Client: The target is Forkhead-associated protein from Chloroflexus.

Target sequence: MSRELTLIGVSGSRTGQQIVVNRRSMVIGSARQCDIVLHDRQVLERHAEIVQALERWFVAPLDGSALVALNGQRISSRQRLQNGDLLSIGSATFKVADR

Starting binder sequence: SEDLPLLLIEALQRLREEARENRGDFRVLDNIVERLMLVARQFEQLTGIPLRRLRRQLRRIRRESRTARQAFRGILRFIREAVRYVRYLRRLHQ

Modelled complex:
């Protein structure tokens, strides 16, 4: 059952912390209204969105200038998240746990 | 670009395995029917391809299943038919 996704901080301000993604849509950004607030360098006010669809998790940048990378490769459109992926949001990096 | 029919097939197959693991638990099986309804709607929204017959079948399963055995058999039959249909759709579109 994959109703929840966990982001495990591996570098940046959330190192050693776990963030539970438990809604079908959560916004990541530096604005305090975001569902996941990050103040790491290069994080925009509304930076990225994590969404659940078709029993899968995806991440997408919300702006063309938003730095989002999966496993070291910058993405410009919605991409599937898999267990064990490294997700970078600006200068922050997380390990994705989808169990 | 995403292969949405393939993603739906994979979701259906995972839900089938979850149903098999929980065949005696009506509450879990009812939750699986709800998730099947959601993925069908999501597929329609993403592709524009209607799945009216499949959604109607799911509503019937939910309405008429009184036991875990009935729900389980309905889920397995539904997924078999849905995978077959979505594979057909995938071939038509590439």
């Amino acid at each position: 059952m994959s109703r929840e996704l966990t982001l495990i901080g591996v570098s940046g301000s959330r190192t050693g912390q776990q963030i539970v993604v438990n809604r079908r849509s959560m916004v990541i950004g530096s604005a305090r209204q975001c569902d996941i607030v990050l103040h790491d360098r290069q994080v925009l006010e509304r930076h990225a969105e994590i969404v659940q669809a078709l029993e899968r998790w995806f991440v997408a940048p919300l702006d063309g200038s938003a730095l989002v990378a999966l496993n070291g490769q910058r993405i410009s459109s919605r991409q599937r998240l898999q267990n064990g992926d490294l997700l970078s949001i600006g200068s922050a990096t997380f390990k994705v746990a989808d169990r | 670009s995403e292969d949405l029919p393939l993603l739906l097939i994979e979701a259906l197959q995972r839900l089938r395995e979850e149903a098999r693991e929980n065949r005696g638990d009506f509450r879990v099986l009812d939750n699986i029917v709800e998730r099947l309804m959601l993925v069908a709607r999501q597929f329609e929204q993403l592709t524009g391809i209607p799945l009216r017959r499949l959604r109607r079948q799911l509503r019937r399963i939910r309405r008429e299943s009184r036991t875990a055995r009935q729900a389980f058999r309905g889920i397995l039959r539904f997924i078999r038919e849905a995978v077959r249909y979505v594979r057909y759709l995938r071939r038509l579109h590439q």

Consultant: All the structures and binding effects discussed here are computational predictions, not measurements.

Client: Would a candidate with E to F at position 2 and E to Y at position 10 bind more weakly than the starting binder, or more strongly?

Consultant: Far more weakly, by prediction. Binder E2, in a loop, forms a salt bridge with target R78, and E10, in the first helix, pairs with target R56 and R80. Aromatic replacements remove both charges, and no reliable pose emerges. The lost pairing probably matters, though neither substitution is tested alone.

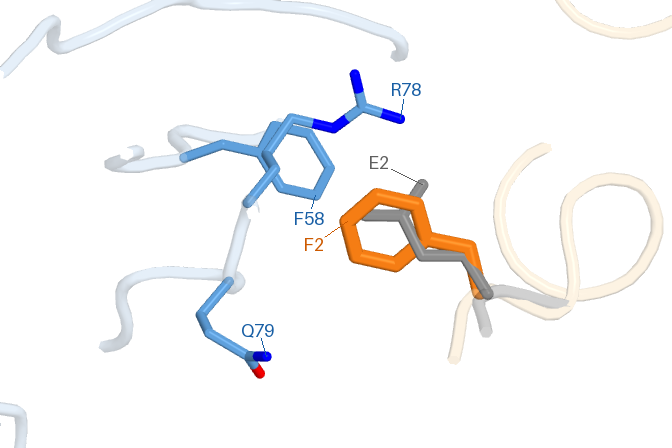
E to F at position 2, overlaid on the earlier pose, with the old side chain gray, the new one orange, and target F58, R78 and Q79 blue. Throughout, dashed lines are the polar contacts of just the one model drawn; the discussion ignores those that don't recur across predictions.

Client: Tell me whether L to V at position 4 improves affinity.

Consultant: No, predicted affinity drops. Either side chain, in the binder's first helix, only grazes target L54, so the contacts don't explain it. Valine's poorer fit to helices may contribute. The starting binder remains the running best.

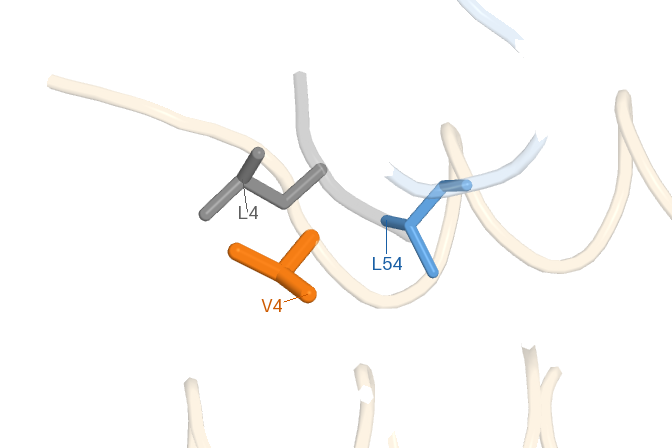
L to V at position 4, beside target L54.

Client: True or false: Q to D at position 42 makes binding less tight than in the running best.

Consultant: False; it is predicted to bind more tightly. Q42, in the binder's second helix, rests against target A53 and hydrogen bonds to the backbone of target L54. Aspartate keeps both contacts, adds packing against L54 and forms a salt bridge with target R24, plausibly the main benefit. Binder L8 also settles against L54. This candidate becomes the running best.

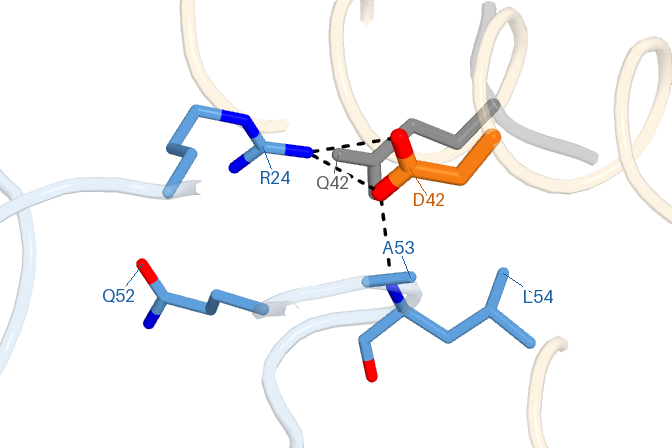
Q to D at position 42, with target R24, Q52, A53 and L54.

Client: Assess whether F to V at position 43 plus L to F at position 46 is likely to gain or lose affinity.

Consultant: It is expected to lose affinity. In the second helix, position 43 skims target L54 either way. Binder F46 keeps leucine's contact with L54 and adds target A53 and R78, but binder L8 loses its packing. Extra contacts at one position need not improve the whole, and either substitution could be responsible.

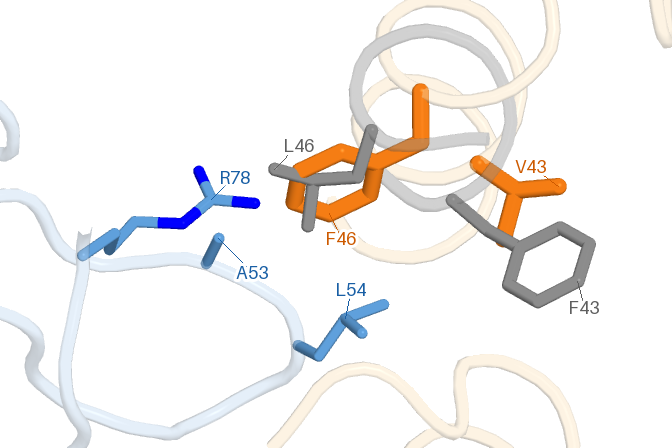
F to V at position 43 and L to F at position 46, with target A53, L54 and R78.

Client: Does L to D at position 7 reduce binding?

Consultant: No, modelled binding holds. L7, in the binder's first helix, lies against target R56 and F58. Aspartate only brushes target L54 and F58, and binder A11 loses contact with target E55. A negative charge near the target's arginines may offset the lost packing. The running best keeps leucine.

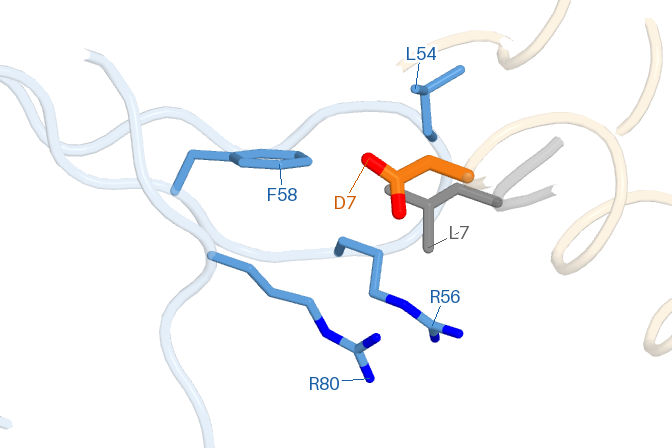
L to D at position 7, with target L54, R56, F58 and R80.

Client: If the binder carried L to N at position 7, would binding get stronger?

Consultant: No, it is predicted to weaken sharply, with no dependable pose. Asparagine presumably gives up leucine's packing against target R56 and F58, as the similarly sized aspartate does, but brings no compensating charge.

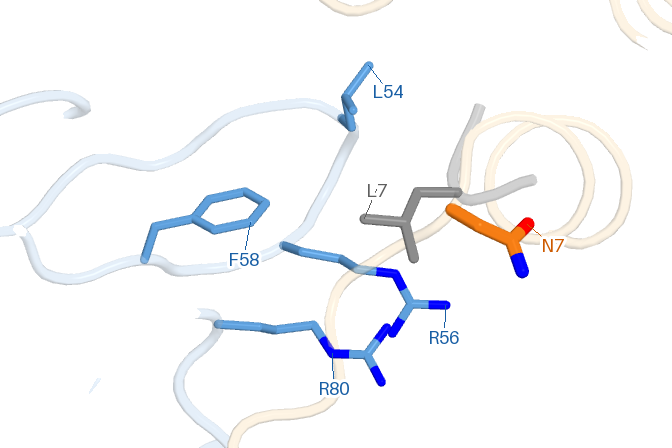
L to N at position 7, overlaid on the earlier pose, with target L54, R56, F58 and R80.

Client: Would L to D at position 38 make binding weaker or stronger?

Consultant: Probably neither; the predictions are roughly equal. L38, in the binder's second helix, leans on target R24. Aspartate has only glancing contact with target M1 and R24, while binder R35 gains packing against M1. Leucine's contact seems dispensable, but the substitution is not kept.

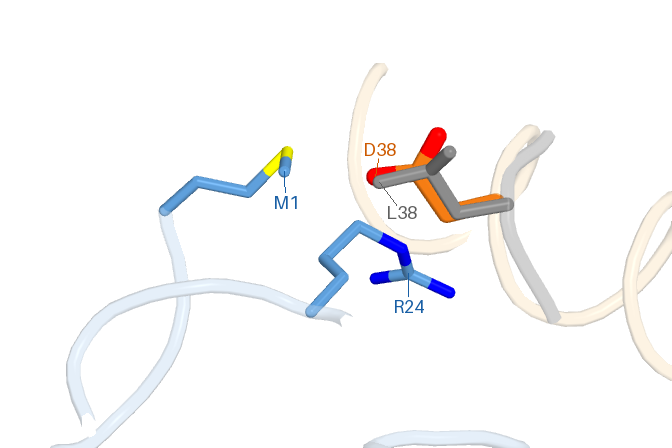
L to D at position 38, with target M1 and R24.

Client: Tell me whether N to M at position 31 plus L to M at position 46 improves affinity.

Consultant: Yes, predicted affinity improves. In the second helix, binder N31 hydrogen bonds to the backbone of target M1, whereas M31 has no lasting contact. Binder M46 extends leucine's packing from target L54 to A53 and F58 too, and binder L7 gains target R80. Flexible methionine may suit that nonpolar patch, though neither substitution is isolated. Both enter the running best.

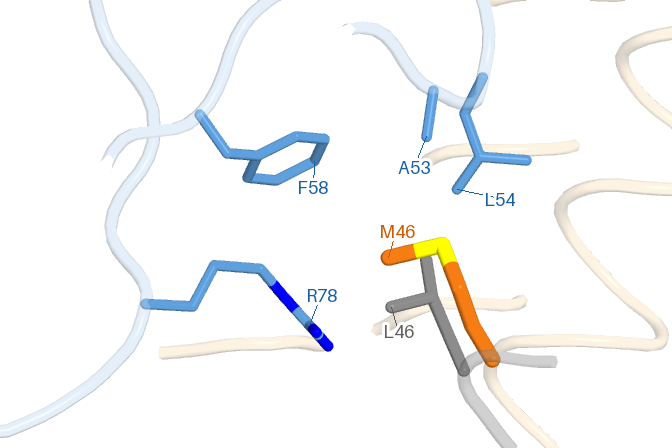
L to M at position 46, with target A53, L54, F58 and R78.

Client: True or false: the candidate with L to F at position 8 binds less tightly than the running best.

Consultant: False; computed binding is roughly equal. L8, in the binder's first helix, sits against target L54, which phenylalanine hardly reaches. That contact appears to count for little. Leucine stays.

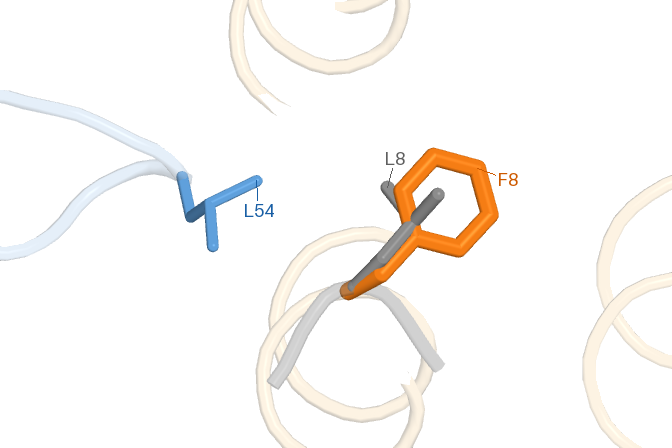
L to F at position 8, beside target L54.

Client: Assess whether M to Q at position 46 is likely to gain or lose affinity.

Consultant: A loss is predicted. Glutamine trades methionine's packing against target A53, L54 and F58 for a hydrogen bond to target R78. Binder L7 also loses a backbone hydrogen bond to target R56 and contact with R80, while binder R35 nears the like-charged target R3. One polar contact apparently cannot replace the nonpolar packing.

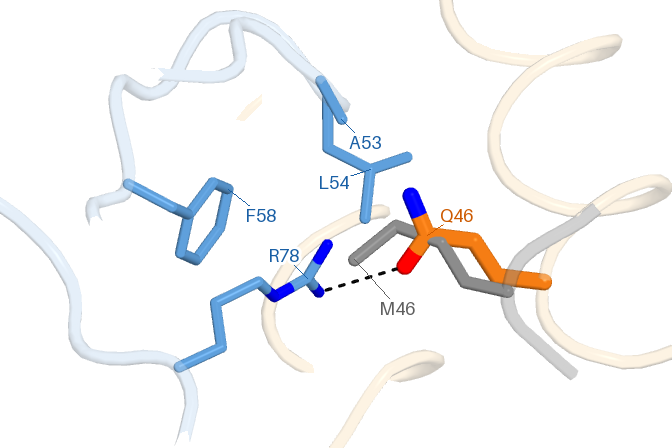
M to Q at position 46, with target A53, L54, F58 and R78.

Client: Does F to V at position 43 plus M to F at position 46 reduce binding?

Consultant: Yes, it greatly reduces predicted binding. Position 43 still only skims target L54, and binder F46 keeps target A53 and L54 but misses F58. Binder E2 loses its salt bridge, and L7 loses target F58 and R80. New packing by binder E10 and R35 seemingly falls short of compensating. The two substitutions' effects cannot be separated.

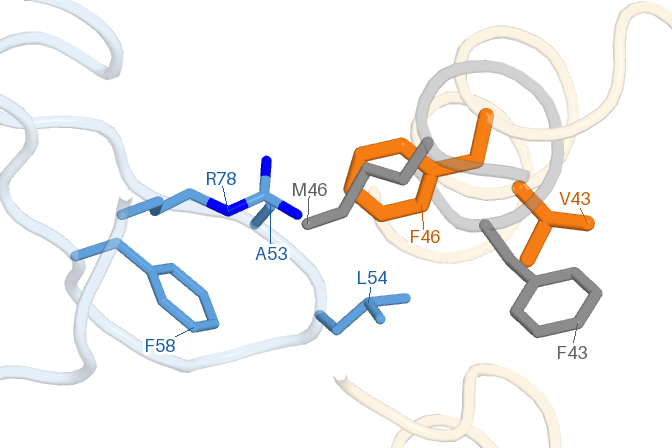
F to V at position 43 and M to F at position 46, with target A53, L54, F58 and R78.

Client: If the binder carried only F to T at position 43, would binding get stronger?

Consultant: No, it is expected to weaken greatly. Both residues make minimal contact with target L54, yet binder L7 loses target F58 and R80, and binder L8 loses L54. The large ring may brace the binder's helices, which would also fit the losses in both candidates with valine here.

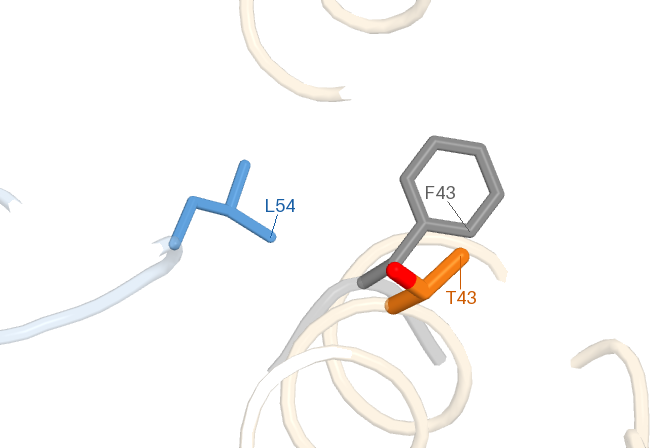
F to T at position 43, beside target L54.

Client: Would L to R at position 38 make binding weaker or stronger?

Consultant: Probably neither; modelled binding is about level. Binder L38 now only brushes target R24. Arginine packs against it but brings like charges together, effects that may cancel. The position seems to tolerate either charge, and leucine stays.

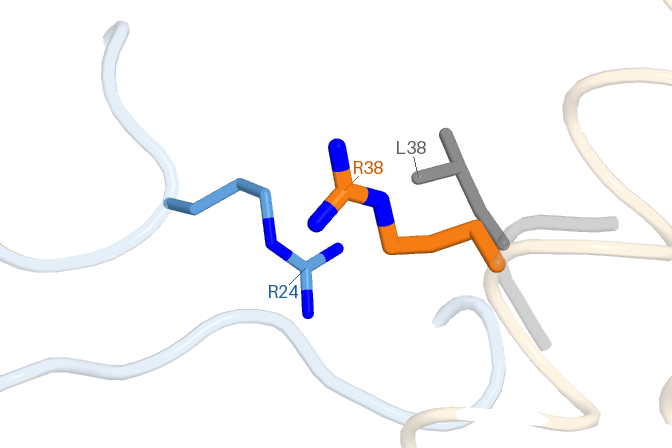
L to R at position 38, beside target R24.

Client: Tell me whether L to K at position 15 improves affinity.

Consultant: No, computed affinity drops. L15, in the binder's first helix, rests against target E55. Lysine forms a salt bridge with E55, as does binder R14, and binder E2 and M31 gain packing. However, binder L7 loses target R56, and binder A11 loses E55. Charged groups must shed water to pair, so the bridges may not repay the lost contacts.

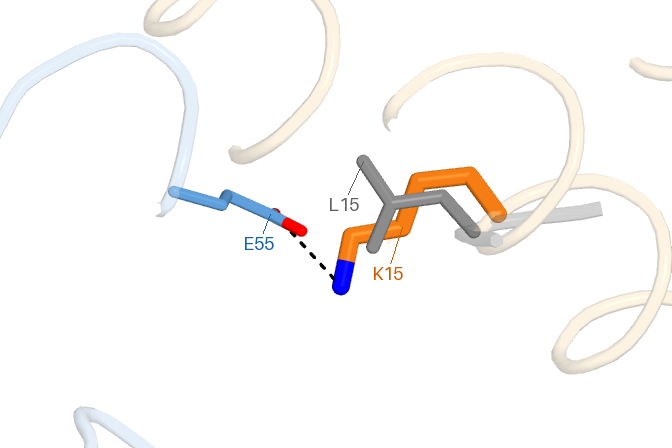
L to K at position 15, beside target E55.

Client: True or false: E to M at position 2 makes binding less tight.

Consultant: False; predicted binding is roughly equal. The binder's loop exchanges a salt bridge with target R78 for packing against target F58 and R78, apparently an even trade. The running best keeps glutamate.

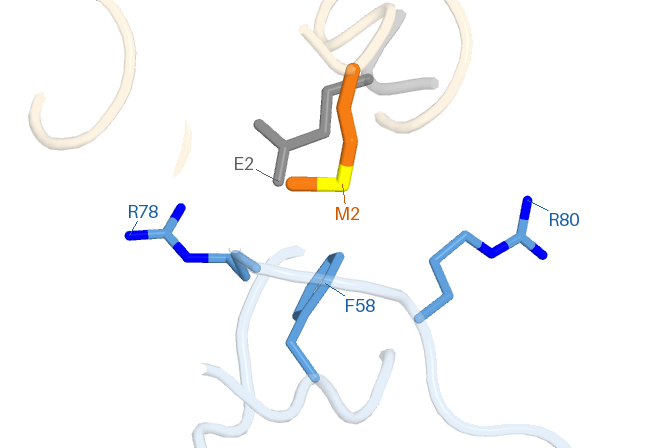
E to M at position 2, with target F58, R78 and R80.

Client: Assess whether R to E at position 14 is likely to gain or lose affinity.

Consultant: It is expected to gain affinity. R14, in the binder's first helix, sits near the like charges of target R3 and R56, whereas glutamate forms a salt bridge with R56. Turning repulsion into attraction probably outweighs binder L7 and A11 losing their contacts with target R56 and E55, respectively. This becomes the running best.

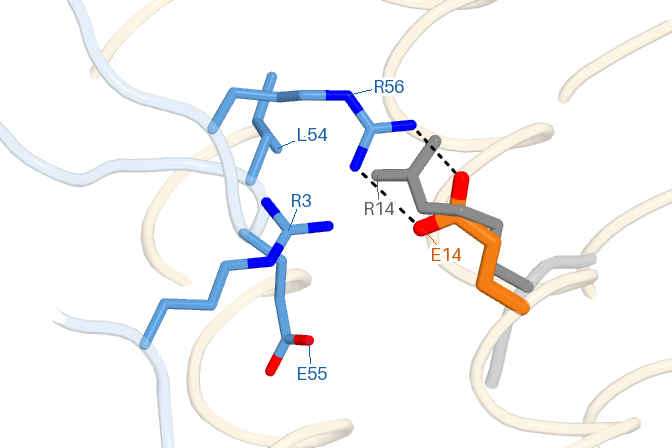
R to E at position 14, with target R3, L54, E55 and R56.

Client: Does D to Y at position 42 reduce binding?

Consultant: Yes, predicted binding falls steeply, and the candidate has no trustworthy pose. Binder D42 pairs with target R24, fits against A53 and L54, and hydrogen bonds to the L54 backbone. Tyrosine lacks the charge and is probably too bulky there.

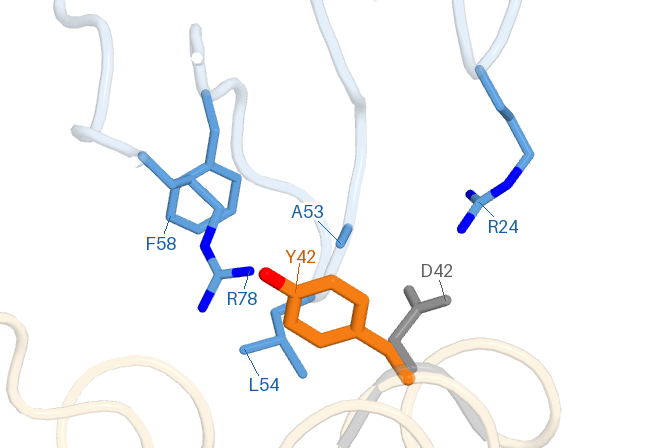
D to Y at position 42, overlaid on the earlier pose, with target R24, A53, L54, F58 and R78.

Client: If the binder carried E to L at position 14 and R to A at position 35, would binding get stronger?

Consultant: No, it is predicted to become far weaker, with no convincing pose. Binder E14 pairs with target R56, and R35, in the binder's second helix, with target E55. Nonpolar replacements remove a salt bridge from each helix, a likely cause, though each one's share is unknown.

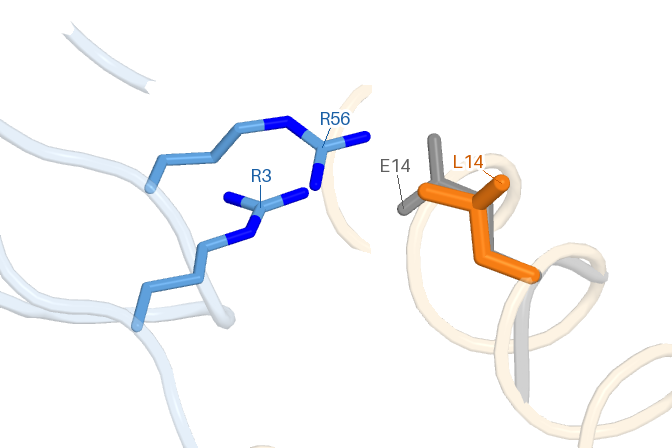
E to L at position 14, overlaid on the earlier pose, with target R3 and R56.

Client: Would V to M at position 39 make binding weaker or stronger?

Consultant: Probably neither; computed binding is about the same. Both side chains pack from the second helix against target L54 and E55. Methionine seems to fit, although binder L8 and L15 lose their contacts with those residues. Valine stays.

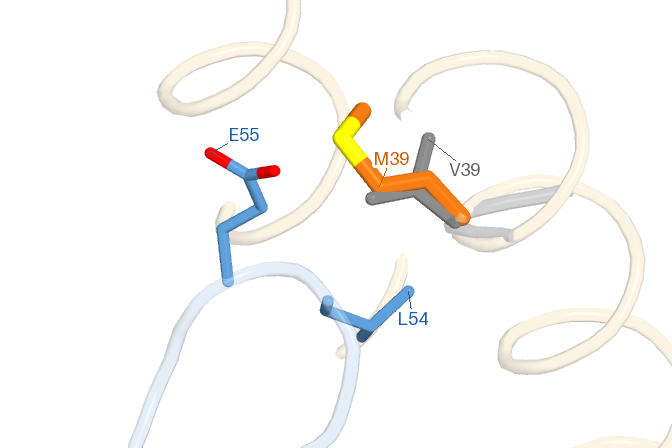
V to M at position 39, with target L54 and E55.

Client: Which candidate is best overall?

Consultant: The one combining R to E at position 14, N to M at position 31, Q to D at position 42 and L to M at position 46. Its predicted binding is far better than the starting binder's, with a confidently modelled interface.

Its sequence: SEDLPLLLIEALQELREEARENRGDFRVLDMIVERLMLVARDFEQMTGIPLRRLRRQLRRIRRESRTARQAFRGILRFIREAVRYVRYLRRLHQ

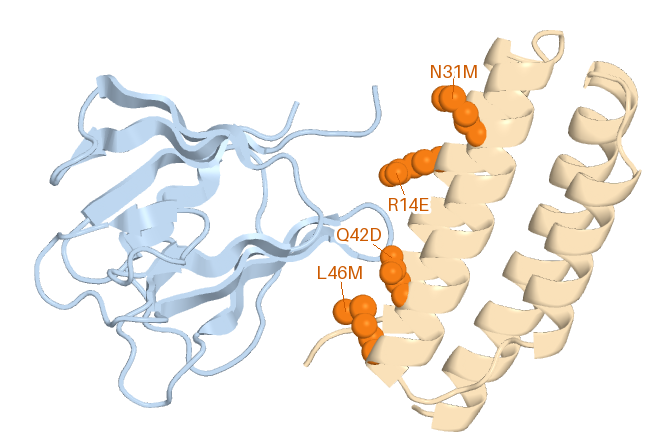
The whole final complex, with the target pale blue, the binder pale orange, and side chains that differ from the start as orange spheres.

Client: What does this target want from a binder?

Consultant: The predictions favor acidic side chains facing its arginines: binder D42 at target R24, binder E10 and E14 at target R56, and binder E2 at target R78, where methionine also serves. Binder R35 supplies the opposite charge for target E55, with nonpolar binder L15 alongside.

They also favor nonpolar cover for target A53, L54 and F58, from flexible M46 together with L7, L8 and V39 on the binder, and they favor keeping binder F43, probably as internal support. Positions 8, 38 and 39 tolerate the substitutions tried.

They argue against tyrosine at 42, a small residue at 43, glutamine at 46, asparagine at 7, valine at 4, positive charge at 14 or 15, and removing the charges at 2 and 10, or 14 and 35, together.